# Editing a minibinder against a flavodoxin-like protein

The target is a flavodoxin-like domain-containing protein from Pseudomonadota.

Target sequence: MTSIAIFVGTESGNAQMVAEALNDELSRLEHDVEIIEDFDDGLEVLDGHEAIIISCSTHGLGELPDNIIPLHDAMKEDTPDLSAVKYGVIALGDQTYSDTFCQAGKDMDAVFTACGAKRVGVRLEVDACTQPLPDEEAIDWVKEWLDLL

Starting binder sequence: QVLLRFSPETRAFFIAQAPPDEQERLRRSLEDPEAAEVAFFINNQFDFLIHRLIAEARELGNDEALAILREQRKELDAAFREFYAARRAARRR

This is the structural model for those sequences.
């Protein structure tokens, strides 16, 4: 509870902006926060984290952002035991592309669950068309998420 | 301001992609000093567009187009990161 890692999947910066807003809010609430955007080492990034928030945008035709693909693929291949991990998901999407709405965040949610991690609360899905301030949506969500942790 | 990297015509094009009942809110957001609502929307729309253009350039073996598109992506990503940093600074007040 005192230490929270935010795993950021982004290319255009929207999910990173959300992570920075969460860092400010969580730090104001006296939690330690680490933002992680580099996943080239695969599964090693998971070590030592018991509370994880995934902030992930969807790219192209429902694709994962390039930076988080190494983590996703390693988790899917090796299925490490994450049964001690609690996590939340903030998925960014756009209803204009309804067939792939928030698909990258859904994929990250699925792979964490497949590894035995427990999702706390609901996956937040932020639609660029109808929810215009994703950082404010995320701040509201995280307050509820902390109460459920 | 990051939106100045797009012509008025390009901004109107992106807004027209939104559902009809959201378009007026997005147009009004262009008039706000921060323009945060429309900036988030356009960044996301641009991301979908540029991903498809890069994929097409790669499939066709068009290295010149690929280099241009990657450079545009890099420049715009930097501009949006600067915009978001300014927004965070303003919110802390």
């Amino acid at each position: 509870m005192t230490s929270i890692a935010i795993f950021v999947g982004t290319e255009s910066g929207n999910a990173q902006m959300v992570a920075e807003a969460l860092n400010d809010e969580l730090s104001r609430l006296e939690h330690d926060v680490e933002i992680i955007e580099d996943f080239d080492d695969g599964l090693e990034v998971l070590d030592g984290h018991e509370a994880i928030i995934i902030s992930c945008s969807t790219h192209g035709l429902g694709e994962l952002p390039d930076n988080i693909i190494p983590l996703h693929d390693a988790m899917k291949e090796d299925t490490p035991d994450l049964s001690a991990v609690k996590y939340g998901v903030i998925a960014l999407g756009d209803q204009t592309y309804s067939d792939t709405f928030c698909q990258a965040g859904k994929d990250m949610d699925a792979v964490f669950t497949a590894c035995g991690a427990k999702r706390v609360g609901v996956r937040l899905e932020v639609d660029a068309c109808t929810q215009p301030l994703p950082d404010e949506e995320a701040i509201d969500w995280v307050k509820e998420w902390l109460d459920l942790l | 301001q990051v939106l100045l990297r797009f012509s008025p015509e390009t901004r109107a094009f992106f807004i027209a992609q939104a559902p009809p009942d959201e378009q007026e809110r997005l147009r009004r957001s262009l008039e706000d000093p921060e323009a945060a609502e429309v900036a988030f929307f356009i960044n996301n729309q641009f991301d979908f567009l540029i991903h498809r253009l890069i994929a097409e350039a790669r499939e066709l073996g068009n290295d010149e187009a690929l280099a241009i598109l990657r450079e545009q992506r890099k420049e715009l990503d930097a501009a949006f990161r600067e915009f978001y940093a300014a927004r965070r600074a303003a919110r802390r007040r």

Every structure and binding effect described here is predicted by computation, not measured.

## 1. E22D

How does E22D, in the binder's second helix, compare with the starting design, our first template?

Prediction: The mutant ranks about level, so the template stays. Binder Glu22 touches target Cys129 and Thr130, while the shorter Asp keeps the charge but reaches only Cys129. The Thr130 contact appears to matter little.

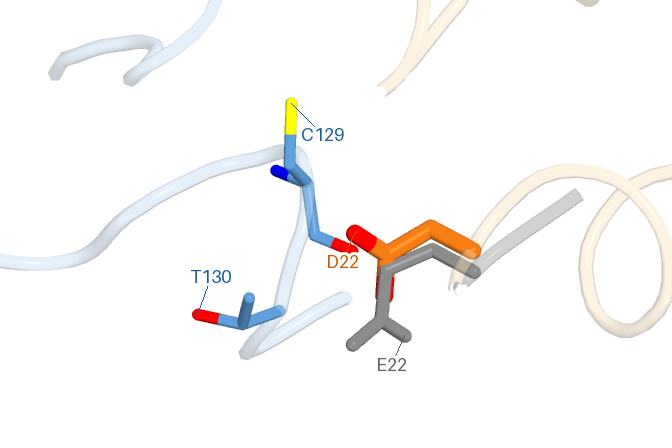
E22D beside target Cys129 and Thr130, with the old side chain gray, the new one orange and target residues blue. These views use one predicted model apiece and draw its polar contacts as dashes; some don't hold up in repeat predictions, and the text doesn't count them.

## 2. D77N

What does D77N do in the fourth helix?

Prediction: It ranks higher and becomes the template. Binder Asp77 rests against target Ser12, and Asn also touches target Glu11. Swapping a carboxylate for a neutral amide of similar size probably eases repulsion from that acidic neighbor.

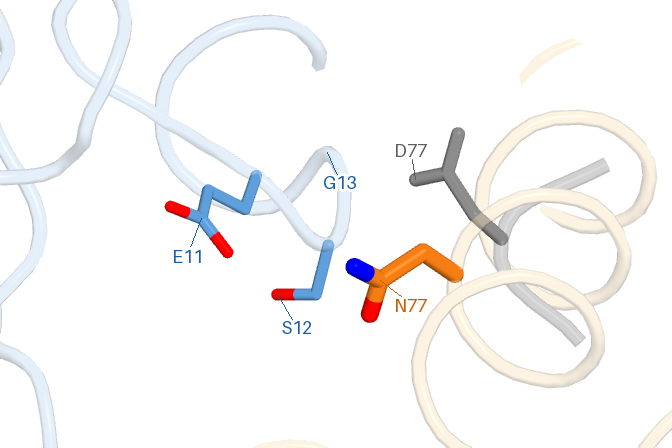
D77N with target Glu11, Ser12 and Gly13.

## 3. E22Q, R81K, R88E

How do E22Q in the second helix and R81K and R88E in the fourth fare together?

Prediction: The mutant comes out behind and is dropped. Binder Arg88 forms salt bridges with target Glu20 and Asp24, whereas Glu88 confronts them with their own charge. Binder Lys81 lacks the arginine's salt bridge to target Glu37, and binder Gln22 moves from target Thr130 to a hydrogen bond with Thr96. Repulsion is a plausible cause, though the edits cannot be separated.

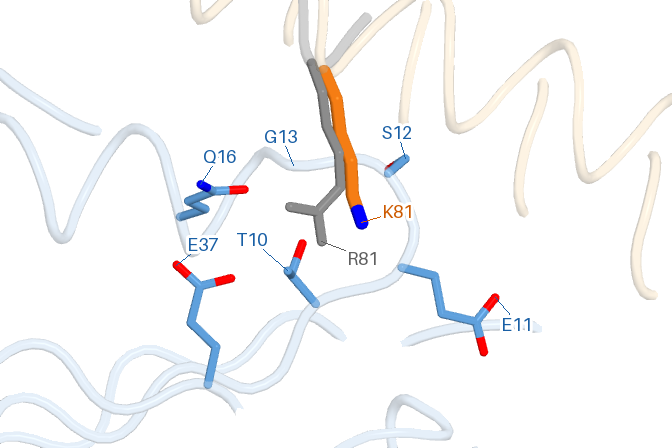
R81K near target Ser12, Gly13 and Glu37.

## 4. L30F, Y84F, R88I

What follows from L30F in the second helix with Y84F and R88I in the fourth?

Prediction: This is a predicted gain, and all three edits enter the template. Binder Ile88 gives up the arginine's salt bridges and lies against target Met17, Glu20 and Ala21. Binder Phe84 loses the tyrosine's hydrogen bond to target Asn14 but still covers Gly13, Asn14 and Met17. Binder position 30 has no lasting target contact before or after. A shared nonpolar patch over target Met17 may explain the result, but no edit can be credited alone.

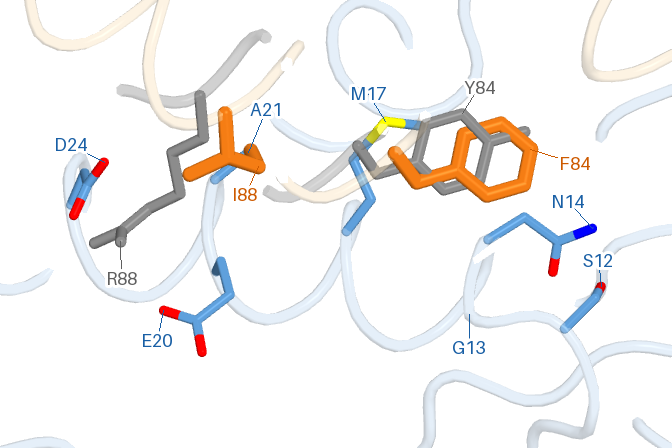
Y84F and R88I with target Asn14, Met17, Glu20 and Ala21.

## 5. E22K, E37R, I88R

What happens with E22K, E37R and I88R, which make three helices more positive?

Prediction: The mutant ranks lower, and the template stands. Binder Arg88 recovers the salt bridges to target Glu20 and Asp24 but leaves Met17 and Ala21. Binder Glu37 lies against target Pro132 and Leu133, while Arg only grazes Pro132. Binder Lys22 shifts from target Thr130 to Thr96. Even on this acidic target, added positive charge seems not to repay lost packing.

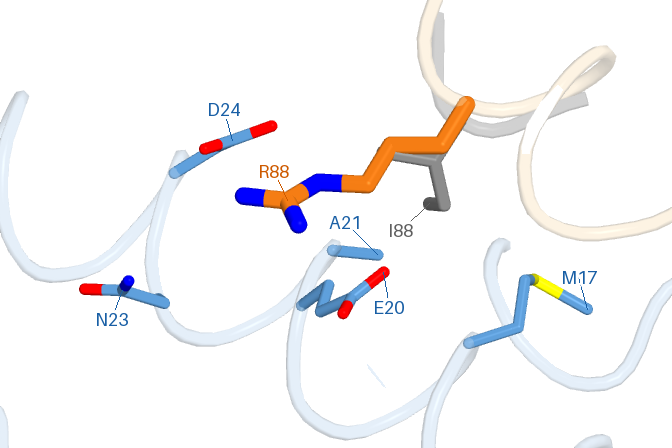
I88R with target Met17, Glu20, Ala21 and Asp24.

## 6. Q45L, H51D

How does the third helix respond to Q45L and H51D?

Prediction: The pair is predicted to diminish binding sharply and is discarded. Binder Gln45 hydrogen-bonds to target Asp94, Thr96 and Tyr97; Leu cannot, and holds no stable contact. At binder position 51, Asp trades histidine's contact with target Gly60 for a hydrogen bond to His59, while binder Asp47 loses its bonds to both residues. Either disruption could be costly.

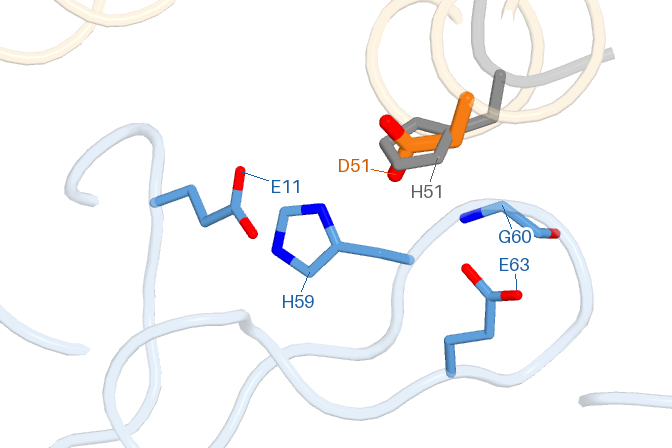
H51D with target Glu11, His59, Gly60 and Glu63.

## 7. Q45W, R81H

What comes of Q45W in the third helix with R81H in the fourth?

Prediction: The mutant falls far behind and is set aside. It has no reliable modelled pose, so its contacts are unknown. Bulky Trp probably cannot reproduce binder Gln45's bonds to target Asp94, Thr96 and Tyr97. His may be too short to replace binder Arg81, which hydrogen-bonds to the backbone of target Glu11.

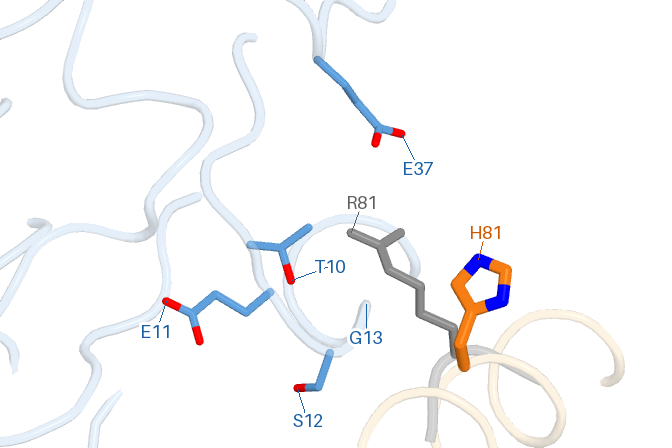
R81H, laid onto the template's pose, near target Glu11, Ser12 and Gly13.

## 8. D47F, R73K, R92A

What is the effect of D47F in the third helix with R73K and R92A in the fourth?

Prediction: A large predicted loss leaves the template unchanged. The mutant cannot be placed with confidence, so only the old contacts offer clues. Binder Asp47 hydrogen-bonds to target His59 and the Gly60 backbone, which a Phe side chain cannot do. Ala cannot supply binder Arg92's salt bridges to target Glu20 and Asp24. Lys keeps binder Arg73's charge but might pair differently with target Glu11 and Asp66.

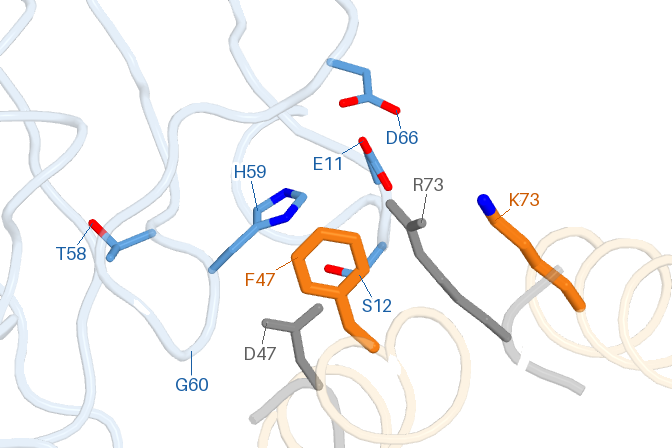
D47F and R73K with target Glu11, His59, Gly60 and Asp66.

## 9. N44P, R81H

Where does N44P, in the third helix, rank when paired with R81H?

Prediction: It ranks far lower and is not kept. The pose is too uncertain to read. Binder Asn44 sits against target Asp94 and Ala128, and proline, lacking a backbone NH, could distort the helix there. Both mutants carrying R81H do badly, but neither tests it alone.

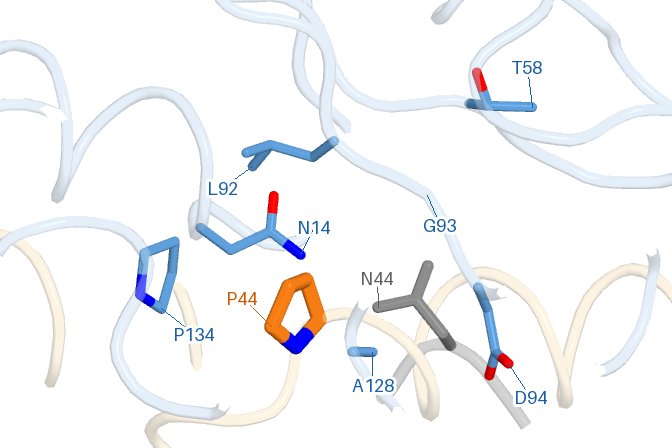
N44P, laid onto the template's pose, near target Gly93, Asp94 and Ala128.

## 10. R25Q

What does R25Q do in the second helix?

Prediction: This edit is predicted to diminish binding, so Arg stays. Binder Arg25 hydrogen-bonds to the backbone of target Cys129 and leans on Pro132. The shorter Gln makes no lasting contact, and binder Pro19, Glu22 and Glu37 also lose contacts with that loop. Arginine's reach apparently helps hold this edge of the interface together.

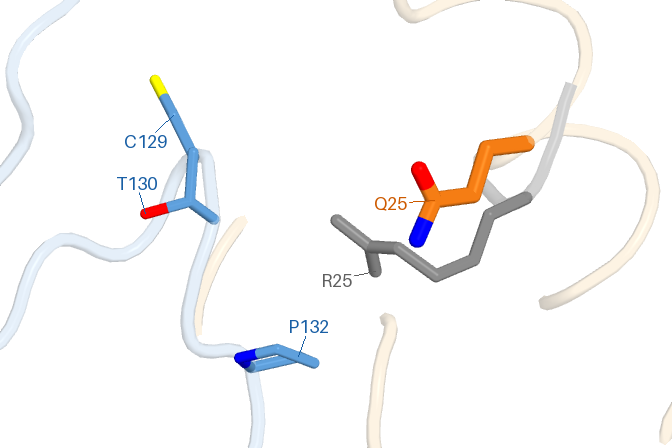
R25Q with target Cys129, Thr130 and Pro132.

## 11. R25Q, N44H, F48Q

What if R25Q comes with N44H and F48Q in the third helix?

Prediction: The mutant comes out far behind, and the template remains. Binder Gln25 again lets go of the target. Binder His44 touches target Gly93 and Asp94 but leaves Ala128. Binder Phe48 lies against target Leu61 and Tyr97; Gln keeps Tyr97 but exchanges Leu61 for a hydrogen bond to the Gly60 backbone. The drop exceeds that of R25Q alone, suggesting that one or both added edits also cost something.

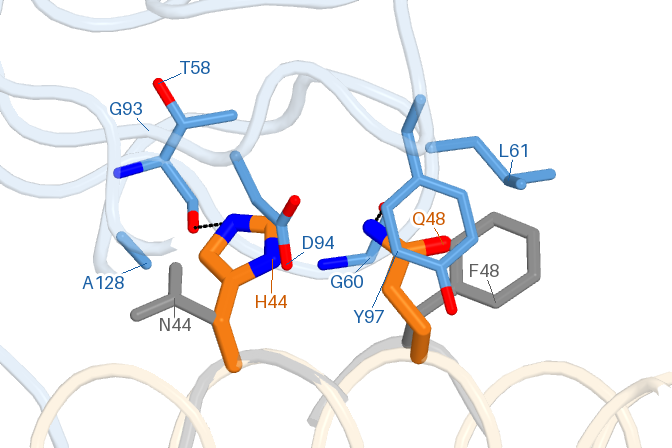
N44H and F48Q with target Gly60, Leu61, Asp94 and Tyr97.

## 12. E22Q, A36L, D47N

How does E22Q fare alongside A36L and D47N in the third helix?

Prediction: The result is a predicted loss, and none is carried forward. Binder Asn47 no longer sets a negative charge near target Glu11, but it swaps Asp's hydrogen bonds to His59 and Gly60 for one to Ser12. Binder Leu36 meets target Leu133 more fully than Ala does, and binder Gln22 again bonds to target Thr96. Neutralizing an acid may not pay when its own hydrogen bonds are lost, though the other edits could contribute.

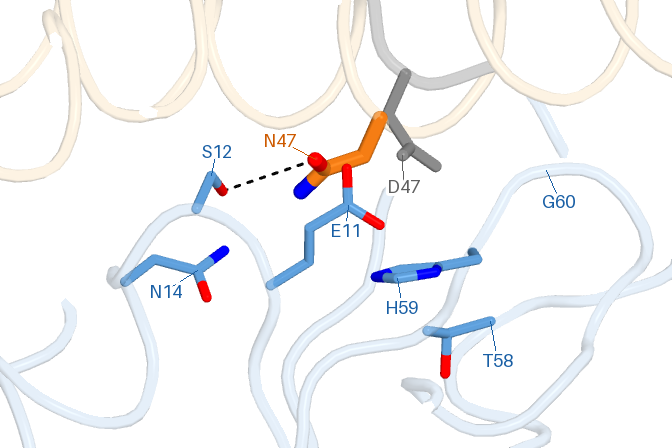
D47N with target Glu11, Ser12, His59 and Gly60.

## 13. E37L, F40T

What do E37L and F40T do in the third helix?

Prediction: They rank much lower and are rejected. Binder Phe40 nestles among target Asn14, Leu92, Val126, Ala128, Pro132 and Pro134, a mostly nonpolar site that Thr only brushes. Binder Leu37 keeps target Leu133 but loses Pro132. Removing the large ring is the likelier cause, although it is not isolated.

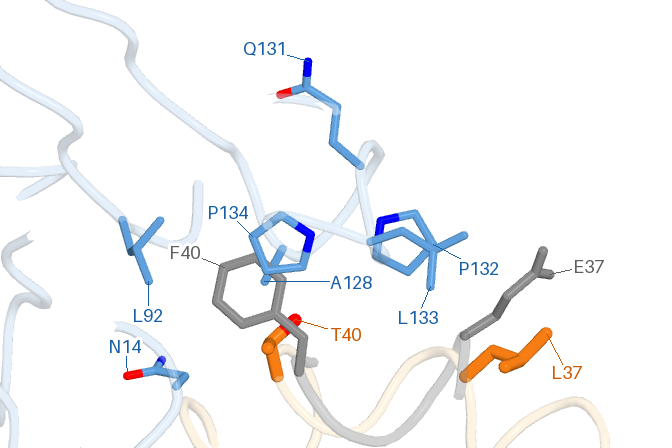
F40T and E37L with target Leu92, Ala128, Pro132, Leu133 and Pro134.

## 14. N77Y, R91E

How does the fourth helix take N77Y and R91E?

Prediction: The mutant trails far behind, so the template holds. No dependable pose emerges. Binder Arg91 forms salt bridges with target Asp135 and Glu136, which Glu would be expected to repel. Tyr might also crowd target Glu11 and Ser12, where binder Asn77 fits.

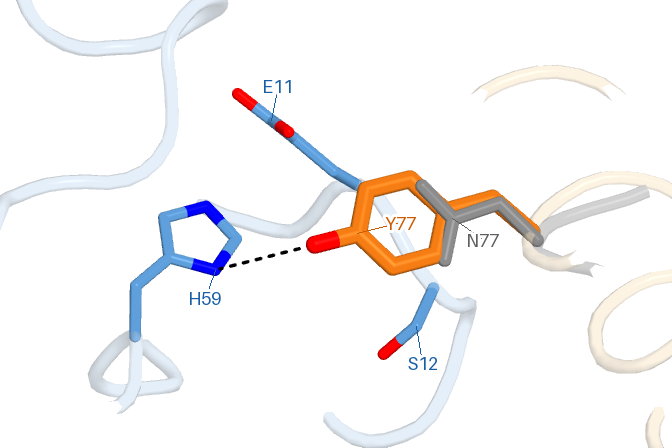
N77Y with target Glu11, Ser12 and His59.

## 15. N44S, H51Y

What results from N44S and H51Y in the third helix?

Prediction: The pair is predicted to boost binding and joins the template. Binder Ser44 gives up Asn's contact with target Ala128 but gains a hydrogen bond to Asp94. Binder Tyr51 spreads across target His59, Gly60 and Glu63, where His touches only Gly60. The added bond, the broader ring or both may be responsible.

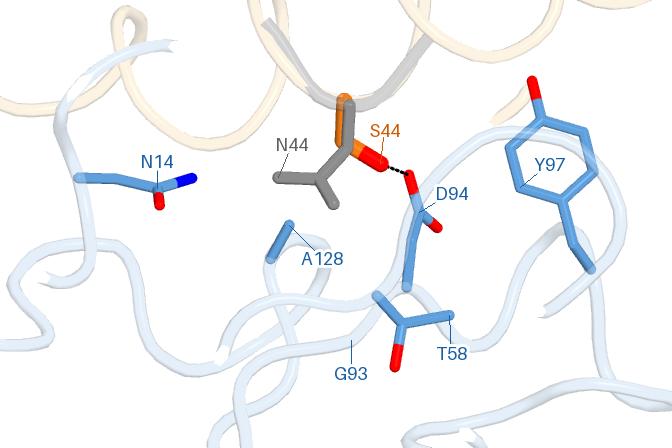
N44S with target Gly93, Asp94 and Ala128.

## 16. D21Q, F40N

How does D21Q in the second helix fare with F40N in the third?

Prediction: The predicted loss is large, and both edits are dropped. Binder position 21 has no persistent target contact either way. Binder Asn40 hydrogen-bonds to the backbone of target Pro132 and still touches Pro134, but abandons Leu92, Val126, Asp127 and Ala128. As with Thr, a small polar side chain seems a poor substitute for the ring.

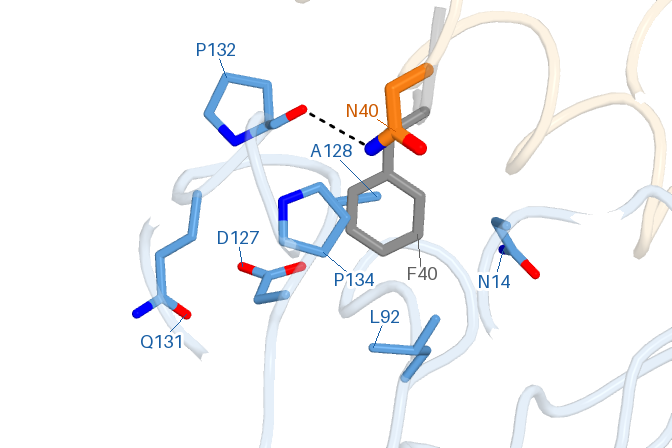
F40N with target Leu92, Ala128, Pro132 and Pro134.

## 17. F48V

What does F48V do in the third helix?

Prediction: It ranks lower, so Phe stays. Binder Phe48 spans target Leu61 and Tyr97, while Val reaches only Tyr97. Since Val is also nonpolar, size and shape probably matter here.

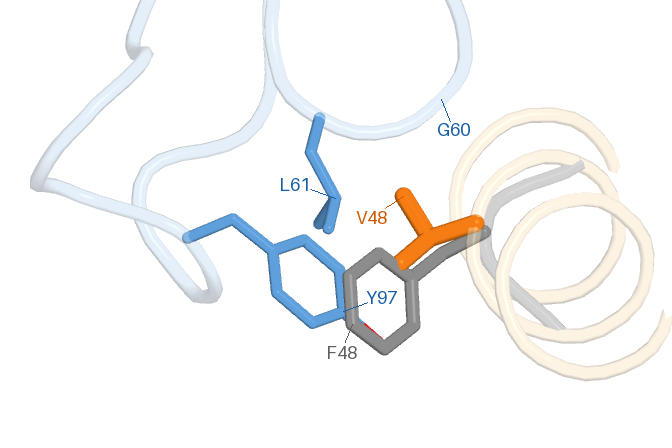
F48V with target Gly60, Leu61 and Tyr97.

## What this target wants from a binder

The best design is mutant 15, which carries L30F, N44S, H51Y, D77N, Y84F and R88I. It ranks far higher than the start, and its interface is confidently predicted.

Final binder sequence: QVLLRFSPETRAFFIAQAPPDEQERLRRSFEDPEAAEVAFFINSQFDFLIYRLIAEARELGNDEALAILREQRKELNAAFREFFAARIAARRR

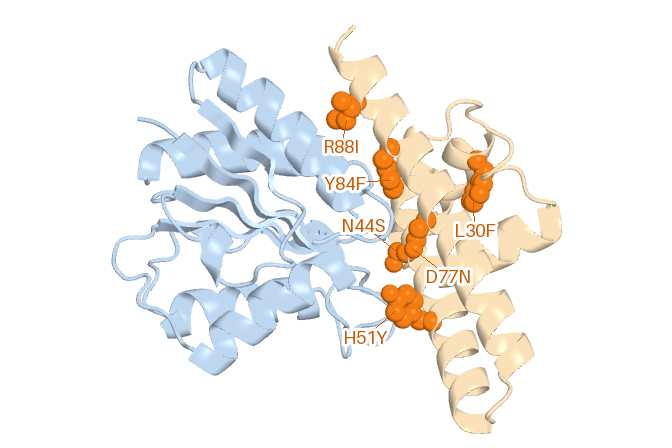
The final complex, with the target pale blue, the binder pale orange and side chains that differ from the start as orange spheres.

The predictions favor large aromatic side chains along the binder's third helix: Phe40 in the site around target Leu92, Ala128 and Pro134, Phe48 across target Leu61 and Tyr97, and Tyr51 over target His59 and Gly60. Between them they favor precise hydrogen bonding, from binder Ser44 to target Asp94, binder Gln45 to target Asp94, Thr96 and Tyr97, and binder Asp47 to target His59 and Gly60.

On the fourth helix, the favored pattern is neutral Asn77 beside target Glu11, nonpolar Phe84 and Ile88 over target Met17, and binder Arg91 and Arg92 facing the target's acids. Long arginines at binder positions 25 and 81 reach the target backbone at Cys129 and Glu11.

The predictions argue against shrinking the aromatics, replacing hydrogen-bonding residues with nonpolar ones, putting proline in the third helix, placing acids at binder positions 88 or 91, and trading packing for charge. Only the preferences at binder positions 25, 48 and 77 rest on single edits; the others are inferred from combinations.